# A nanobody against a Glycomyces tail-specific protease domain

The surface this nanobody covers is a patch of β-strand and adjoining loops, where aliphatic side chains, prolines and a tyrosine lie among charged residues. It belongs to a tail-specific protease domain-containing protein from Glycomyces, and the sequence used here may be just one domain of that protein. All structures and binding effects below are computed rather than measured, and they may be mistaken.

Target sequence: MAETEDQLLGEFQRGPAIFTVFQTAKDPNVIRVDCRDNGGGPNPAATFLEGIGEPPYWHGAWNRDRWCPWIVAETRKVVKKPH

Starting nanobody sequence: QVQLQESGGGLVQAGGSLRLSCAASGSTSGLGRYGWYRQAPGKQRELVAVIRDGRTLYADSVKGRFTISRDNAKNTVYLQMDSLRPEDTAVYYCNARDYYDPLNQYWGQGTQVTVSS

Backbone model:
Amino acid sequence: MAETEDQLLGEFQRGPAIFTVFQTAKDPNVIRVDCRDNGGGPNPAATFLEGIGEPPYWHGAWNRDRWCPWIVAETRKVVKKPH
Amino acid sequence: QVQLQESGGGLVQAGGSLRLSCAASGSTSGLGRYGWYRQAPGKQRELVAVIRDGRTLYADSVKGRFTISRDNAKNTVYLQMDSLRPEDTAVYYCNARDYYDPLNQYWGQGTQVTVSS
């Protein structure tokens, strides 16, 4: 159980919203982004598949959020950093 | 349960073409992303092409030479490989992932492509 925990890679913030980036233990090529803010969370926001730069899967209403391009860019910065 | 079966691999001279097929069977209605990966001896498996939501993406090493496509009626995904090079020699694997949960994925057993000079 503990050996299979997702790895925290980093976080970034937009006002009260905190986006937390994990590499999943089940598949290292899968990156999960959760969001928490003053109203609750953490809840899933996005799932990325590494490789050739494909768009993420957006969870729920996130697919219509005007910050989607920024969230993608910030997530990719976090993933590129040494861990 | 989903099964993926690749076919169409073989031996071809450099500059030649091959078309790989990947037939999907079983509980396929939830699948939304198909990809072709390849693995050369001693190398890590790499993604070369994706089809998802009617869009296609390619690794830089195969752009303009490979084309991924899907026939929904036959539940089959194809990889047309043109202008083949010796460095394209690898086992090619079909991969499918669930539309809403991409951690739910399936692999074929692979088909060998060998490009001679």

Numbering runs sequentially along each chain, without an antibody scheme. In the starting model, the nanobody's R33 in CDR1 and R52 in CDR2 both form salt bridges with target E54. Its framework residue L47 joins V50 and L57 of CDR2 against target I52. From CDR3, R97 and Q105 engage target D27, while P102 and L103 lie on the strands.

Each variant is made from the current lead, the best design up to that point, and compared with it. Mutations always refer to the nanobody.

## R33F

For R33F, the predicted call is much worse. The arginine lies against target L49 and E54 and pairs its charge with the glutamate. Phenylalanine could offer a greasy face to the leucine but has nothing for a carboxylate, which probably explains the loss. The variant has no reliable docked position, so its own contacts are unknown.

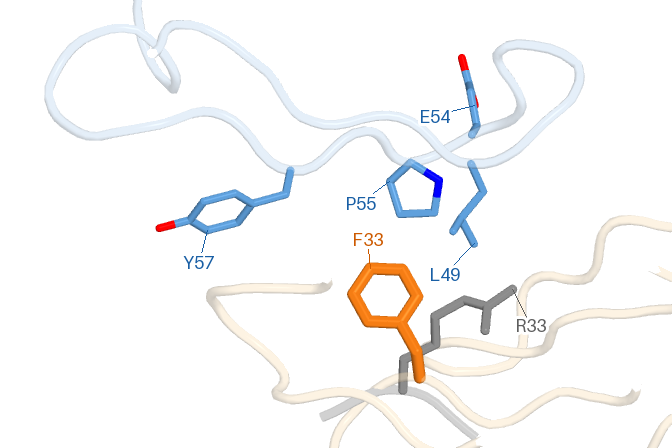
R33F near target L49, E54, P55 and Y57, with the old side chain gray, the new one orange and target residues blue. Throughout, dashed lines are the polar contacts of just the one model drawn; the discussion ignores those that don't recur across predictions.

## R52Y

R52Y likely makes the nanobody a far looser binder than the current lead. Besides its salt bridge to target E54, R52 hydrogen-bonds to the backbone of P55 and P56 and rests against Y57. A tyrosine is neutral and has a single hydroxyl, so it can hardly replace a guanidinium group that serves several acceptors at once. No convincing complex emerges.

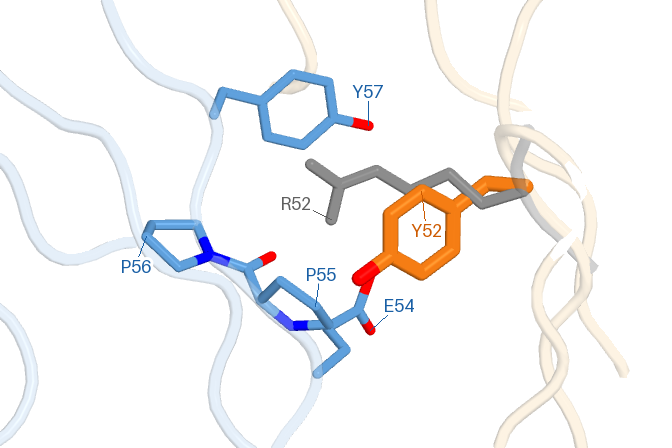
R52Y, superposed on the earlier pose, with target E54, P55, P56 and Y57.

## A59L

Given A59L, we would expect binding to be essentially unaltered. This CDR2 alanine only grazes target I52, whereas leucine reaches far enough to pack against it. Three nanobody side chains already cover that isoleucine, so another may have little left to bury. The starting design remains the lead.

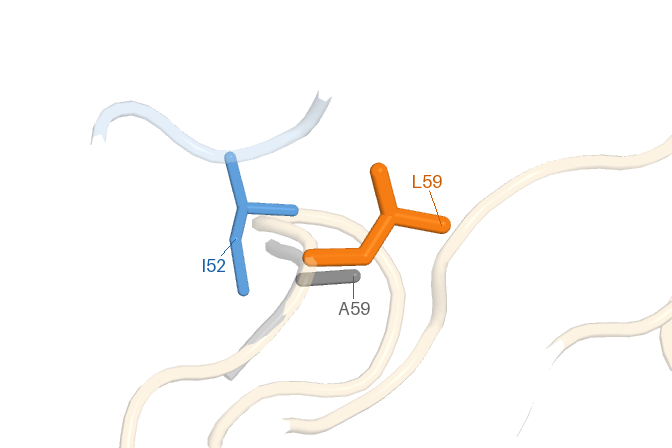
A59L beside target I52.

## N104Y

N104Y, in CDR3, is predicted to favor binding. Neither asparagine nor tyrosine makes a persistent target contact here. The change appears along the loop, where nanobody D101 gains a salt bridge to target R32. Perhaps the aromatic ring helps settle CDR3 in a shape that presents the aspartate, though that is an inference. This variant becomes the current lead.

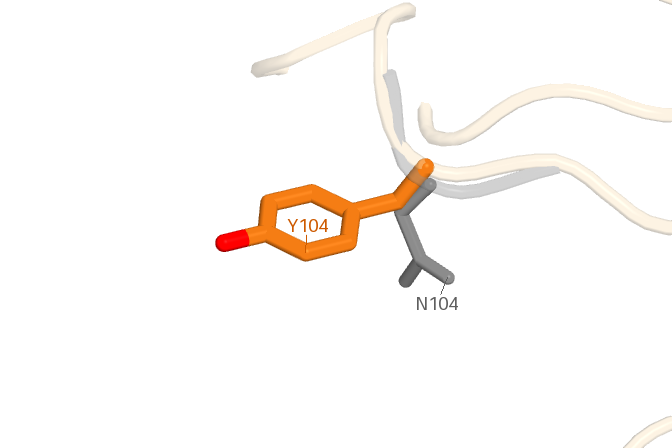
N104Y, with no target residue close enough to be drawn.

## Y100N, P102I and Q105H

With Y100N, P102I and Q105H together, the computed verdict is worse. Position 100 loses its light touch on target Y57 and H59. Isoleucine at 102 keeps the proline's packing on target L49 and Y57 but misses T47, and histidine at 105 merely brushes target D27, to which the glutamine was hydrogen-bonded. The bridge from nanobody D101 to target R32 also goes. With so many changes in one loop, no single mutation can take the blame.

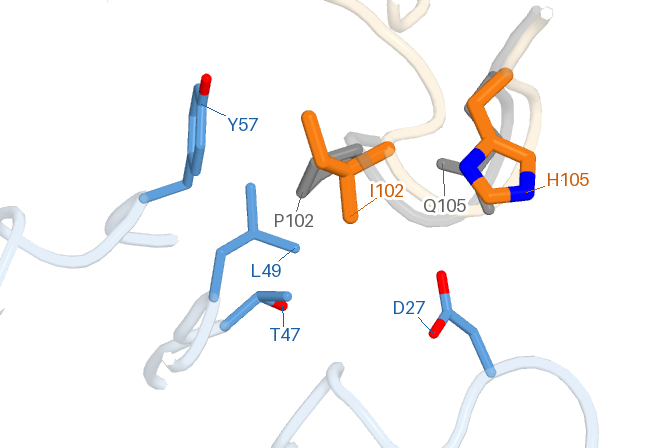
P102I and Q105H with target D27, T47, L49 and Y57.

## P102N

P102N probably leaves the nanobody a much weaker binder. The proline ring sits against target T47, L49 and Y57, a largely nonpolar surface, and also restricts the CDR3 backbone. Asparagine frees that backbone and brings an amide that is costly to bury. Either could matter, and the variant does not dock reliably enough to tell them apart.

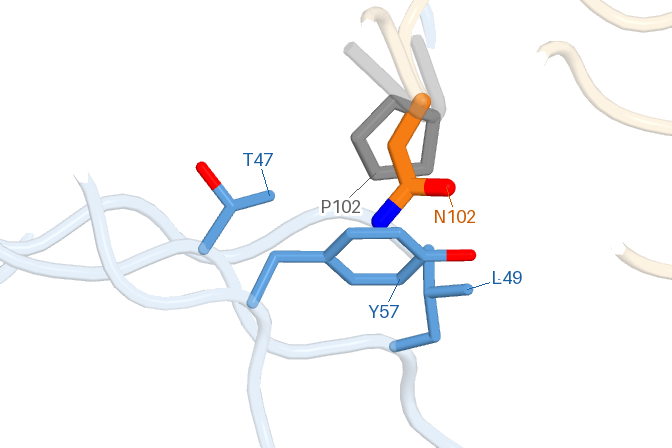
P102N, overlaid on the earlier pose, with target T47, L49 and Y57.

## R52K, R97G and Y100Q

With R52K, R97G and Y100Q, the model expects greatly diminished binding. Lysine at 52 keeps the charge but lacks arginine's planar spread of hydrogen-bond donors. Glycine at 97 removes the side chain that pairs with target D27 and lies on L49, while Y100 has only marginal contacts to lose. The arginines are the natural suspects, but there is no dependable pose, and this combination cannot tell us whether lysine alone would serve.

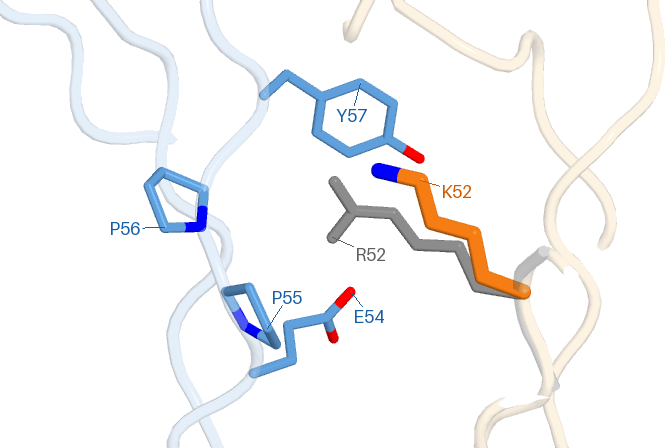
R52K, placed on the earlier pose, with target E54, P55, P56 and Y57.

## L103I

L103I has a favorable effect on predicted binding. In the current lead, the leucine packs against target K26 and V30. Isoleucine keeps both and adds T24. The two residues have the same size and similar hydrophobicity, so the gain presumably comes from shape, with branching at the β-carbon fitting this edge of the site better. The new lead carries L103I and N104Y.

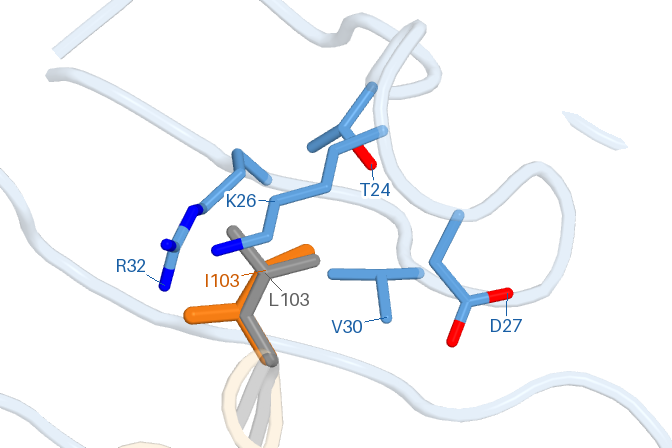
L103I among target T24, K26, D27, V30 and R32.

## P102K

The prediction for P102K is much worse. A long, flexible, charged side chain replaces the compact ring that lies on target T47, L49 and Y57, and the model finds no trustworthy arrangement. As with asparagine, the likely trouble is a polar group on a nonpolar patch, together with the loss of proline's rigidity.

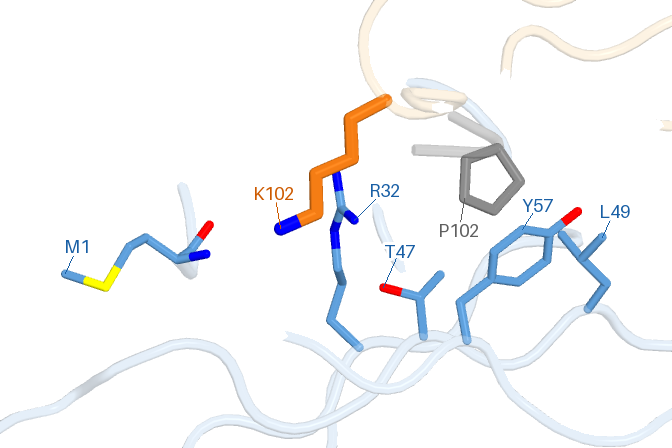
P102K, superposed on the earlier pose, with target M1, R32, T47, L49 and Y57.

## I103K

I103K is likely to loosen binding severely. The isoleucine fits against target T24, K26 and V30. Lysine gives up that branched hydrophobic shape and would bring a positive charge close to the target's own K26 and R32. That is a plausible account, although the variant yields no reliable complex in which to check it.

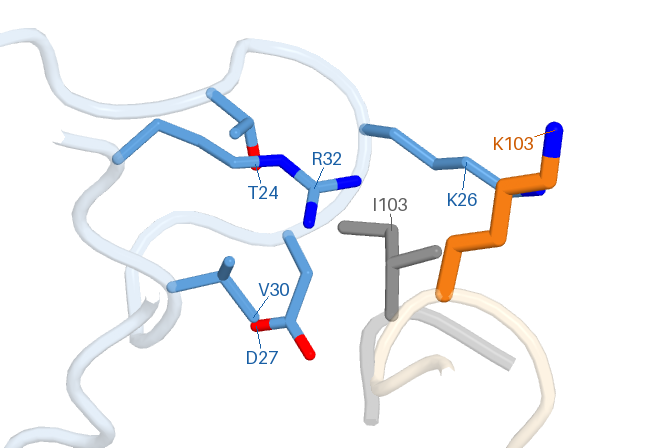
I103K, overlaid on the earlier pose, with target T24, K26, D27, V30 and R32.

## R52I

Given R52I, expected binding is sharply reduced. Isoleucine just reaches target E54, and the salt bridge, the backbone hydrogen bonds to P55 and P56 and the packing on Y57 are all gone. Nanobody V50 also loses its hold on target I52. Taken with the tyrosine result, this suggests that the arginine's reach, charge and donors help seat CDR2 as a whole.

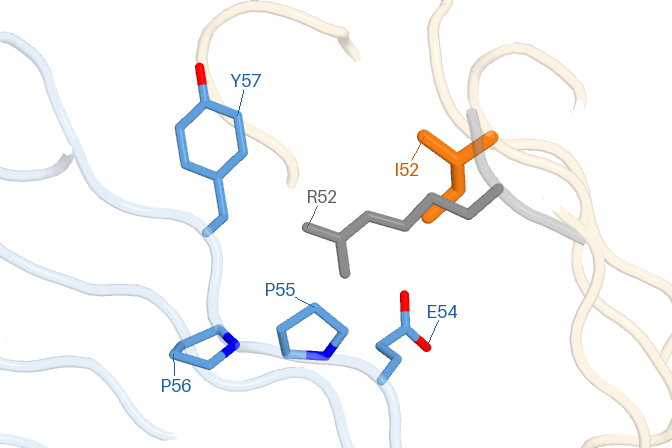
R52I with target E54, P55, P56 and Y57.

## I103D

I103D strongly disfavors binding in the model. Aspartate keeps none of the isoleucine's packing on target T24, K26 and V30. The damage spreads along CDR3, with nanobody D101 losing its bridge to target R32 and Q105 its hydrogen bond to D27. Since both charges fare badly at 103, the position seems to need hydrophobic packing, despite the basic target residues nearby.

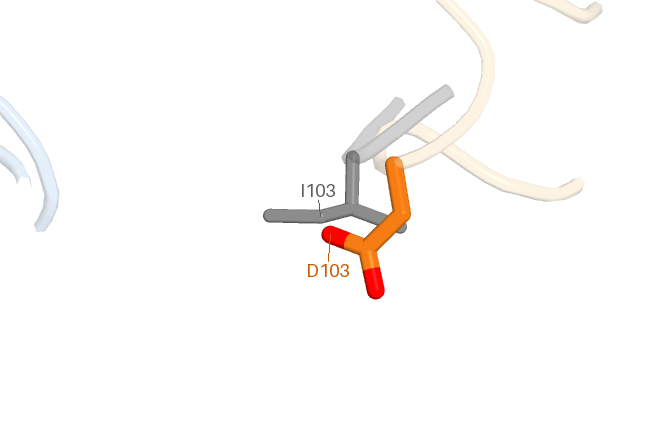
I103D, with the old binder laid onto the new pose and no target residue near enough to draw.

## R52Y, Y100P and Y104W

For R52Y, Y100P and Y104W combined, the predicted call is far worse, with no credible docking. The variant gives up the R52 network around target E54, along with slight contacts from Y100 to target Y57 and H59 and from Y104 to target K26. R52Y was already very damaging alone and could account for this, so we learn little about the other two mutations.

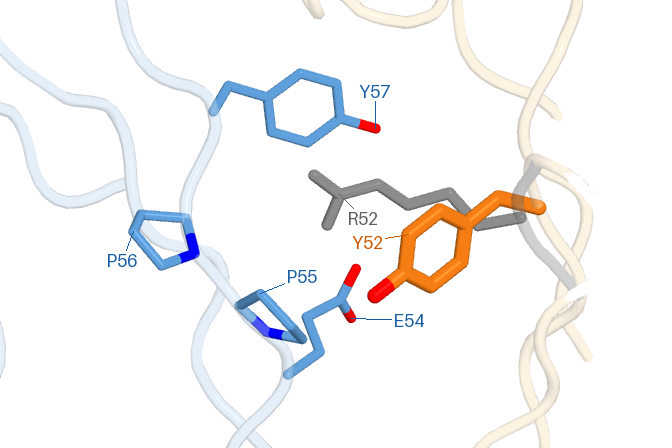
R52Y, placed on the earlier pose, with target E54, P55, P56 and Y57.

## Y58I, Y100G and D101E

Y58I, Y100G and D101E likely make a looser binder than the current lead. Position 58 in CDR2 skims target I52 with either side chain. Glycine at 100 stays near target H59 but loses Y57, and glutamate at 101 preserves the bridge to target R32. Elsewhere, nanobody R33 gains packing on target Y57 while P102 slips off L49. A longer acid next to a flexible glycine may shift the loop, but the individual effects cannot be separated.

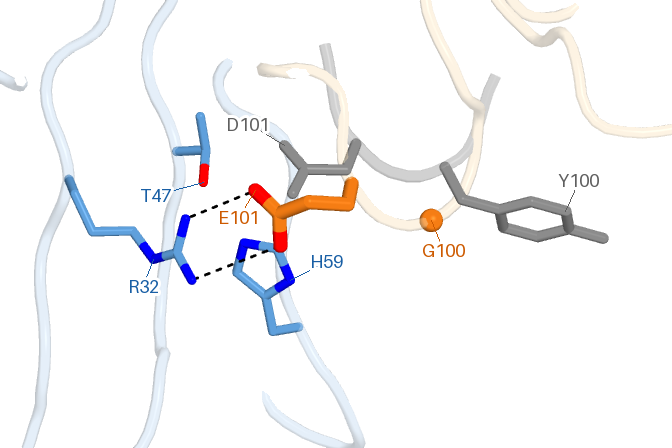
D101E and Y100G with target R32, T47 and H59.

## Q105N

With Q105N, we would expect about the same binding. Asparagine is one methylene shorter and only brushes target D27, losing the glutamine's hydrogen bond. That bond evidently contributes little, perhaps because nanobody R97 already pairs with the same aspartate. The lead keeps its glutamine.

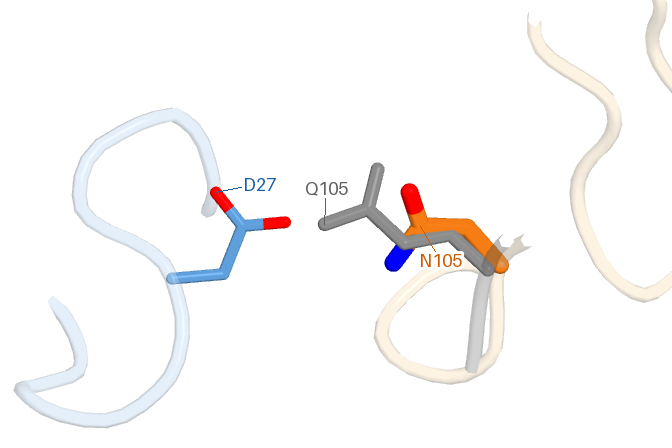
Q105N beside target D27.

## A59V, Y99R and Y100R

Together, A59V, Y99R and Y100R are predicted to promote binding. The contacts do not explain why: before and after, position 59 only grazes target I52, position 99 target Y57, and position 100 target Y57 and H59. Added positive charge might suit the acidic residues on the target, but no new salt bridge appears and none of the mutations is tested alone. All three pass into the current lead.

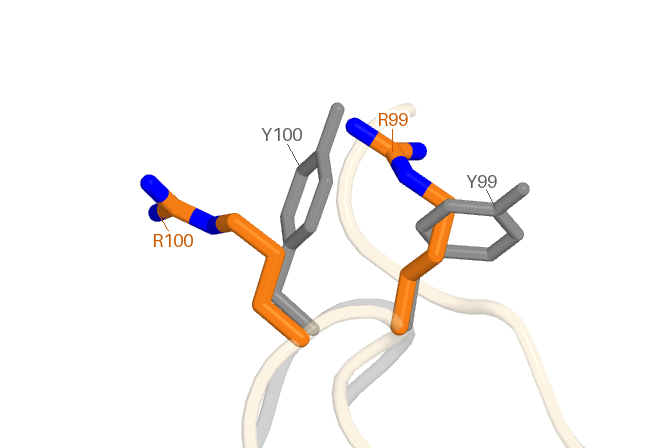
Y100R and Y99R, with no target residue within drawing range.

## R100Y, D101L and Y104H

The computed call on R100Y, D101L and Y104H is much worse. The restored tyrosine at 100 makes only glancing contact with target H59, and histidine at 104 touches target K26 as lightly as tyrosine does. The clearest change is at 101, where leucine cannot pair with target R32 and finds no other lasting contact. That is a likely contributor, although the other two mutations also alter positions involved in earlier gains.

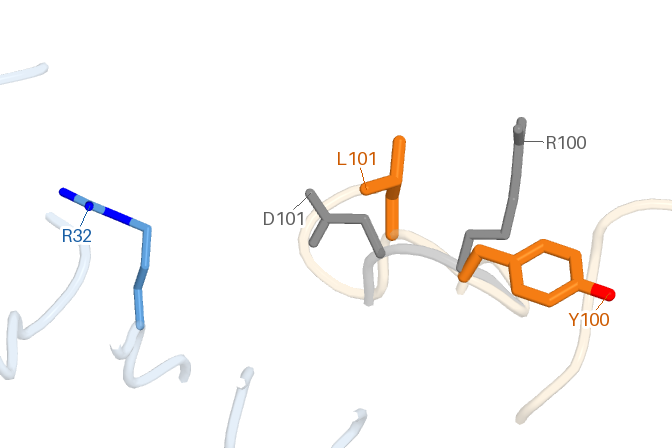
R100Y and D101L with target R32.

## R99P

R99P probably makes the nanobody bind far less tightly. Proline actually packs on target Y57, which the arginine only grazes. Nanobody R52 also gains a hydrogen bond to that tyrosine, and V59 closes onto target I52. However, the bridge from nanobody D101 to target R32 is lost. Proline may bend CDR3 away from that pairing, and it removes a positive charge too. The added contacts do not compensate.

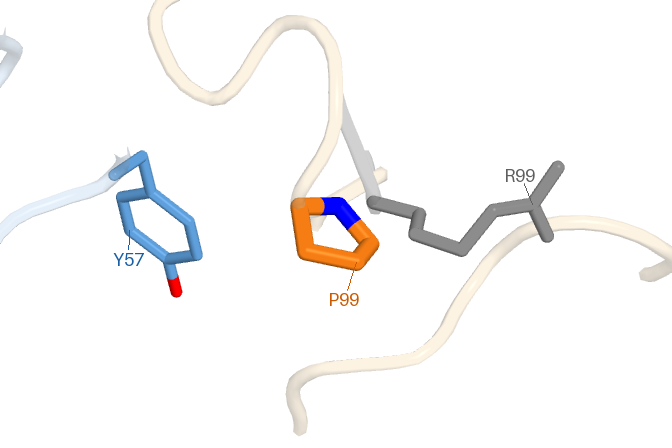
R99P next to target Y57.

## D101T

Given D101T, the model expects a large drop in binding. Threonine is small and polar but uncharged, so the salt bridge to target R32 disappears and no stable contact replaces it. This single mutation isolates position 101, and it supports the view that losing the bridge also hurts in the D101L and R99P variants.

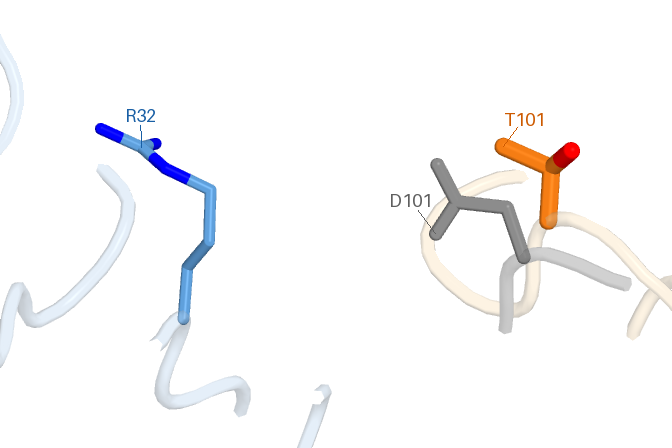
D101T near target R32.

## The resulting design

The best design overall carries A59V, Y99R, Y100R, L103I and N104Y. It is predicted to bind far better than the starting nanobody, and its interface is modelled with confidence.

Final nanobody sequence: QVQLQESGGGLVQAGGSLRLSCAASGSTSGLGRYGWYRQAPGKQRELVAVIRDGRTLYVDSVKGRFTISRDNAKNTVYLQMDSLRPEDTAVYYCNARDRRDPIYQYWGQGTQVTVSS

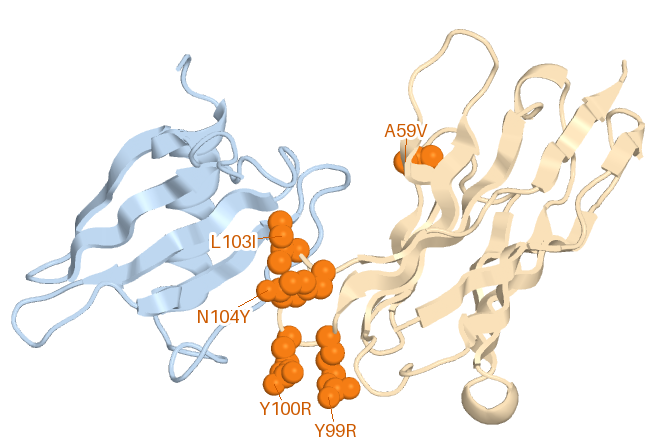
The whole final complex, with the target pale blue, the nanobody pale orange and side chains that differ from the start as orange spheres.

## What this target wants

The predictions favor charged anchors around compact hydrophobic contacts. Target E54 is best met by arginines at nanobody positions 33 and 52, the latter also bonding to the backbone of target P55 and P56. Target R32 calls for an acid at 101, with aspartate the best supported. Nanobody R97 pairs with target D27, and L47, V50 and L57 cover target I52, though none of those four is tested alone.

Between the charges, the models prefer proline at nanobody position 102, against target T47, L49 and Y57, and isoleucine at 103, against target T24, K26 and V30. Tyrosine at 104 helps with hardly any direct contact, and V59, R99 and R100 are supported as a set. There is some latitude at 59 and 105.

The predictions argue against hydrophobic or aromatic replacements for the arginines at 33 and 52, polar or charged side chains at 102 and 103, a neutral residue at 101 and proline at 99. Extra contacts at the rim appear to be worth less than keeping the salt bridges and the CDR3 packing intact.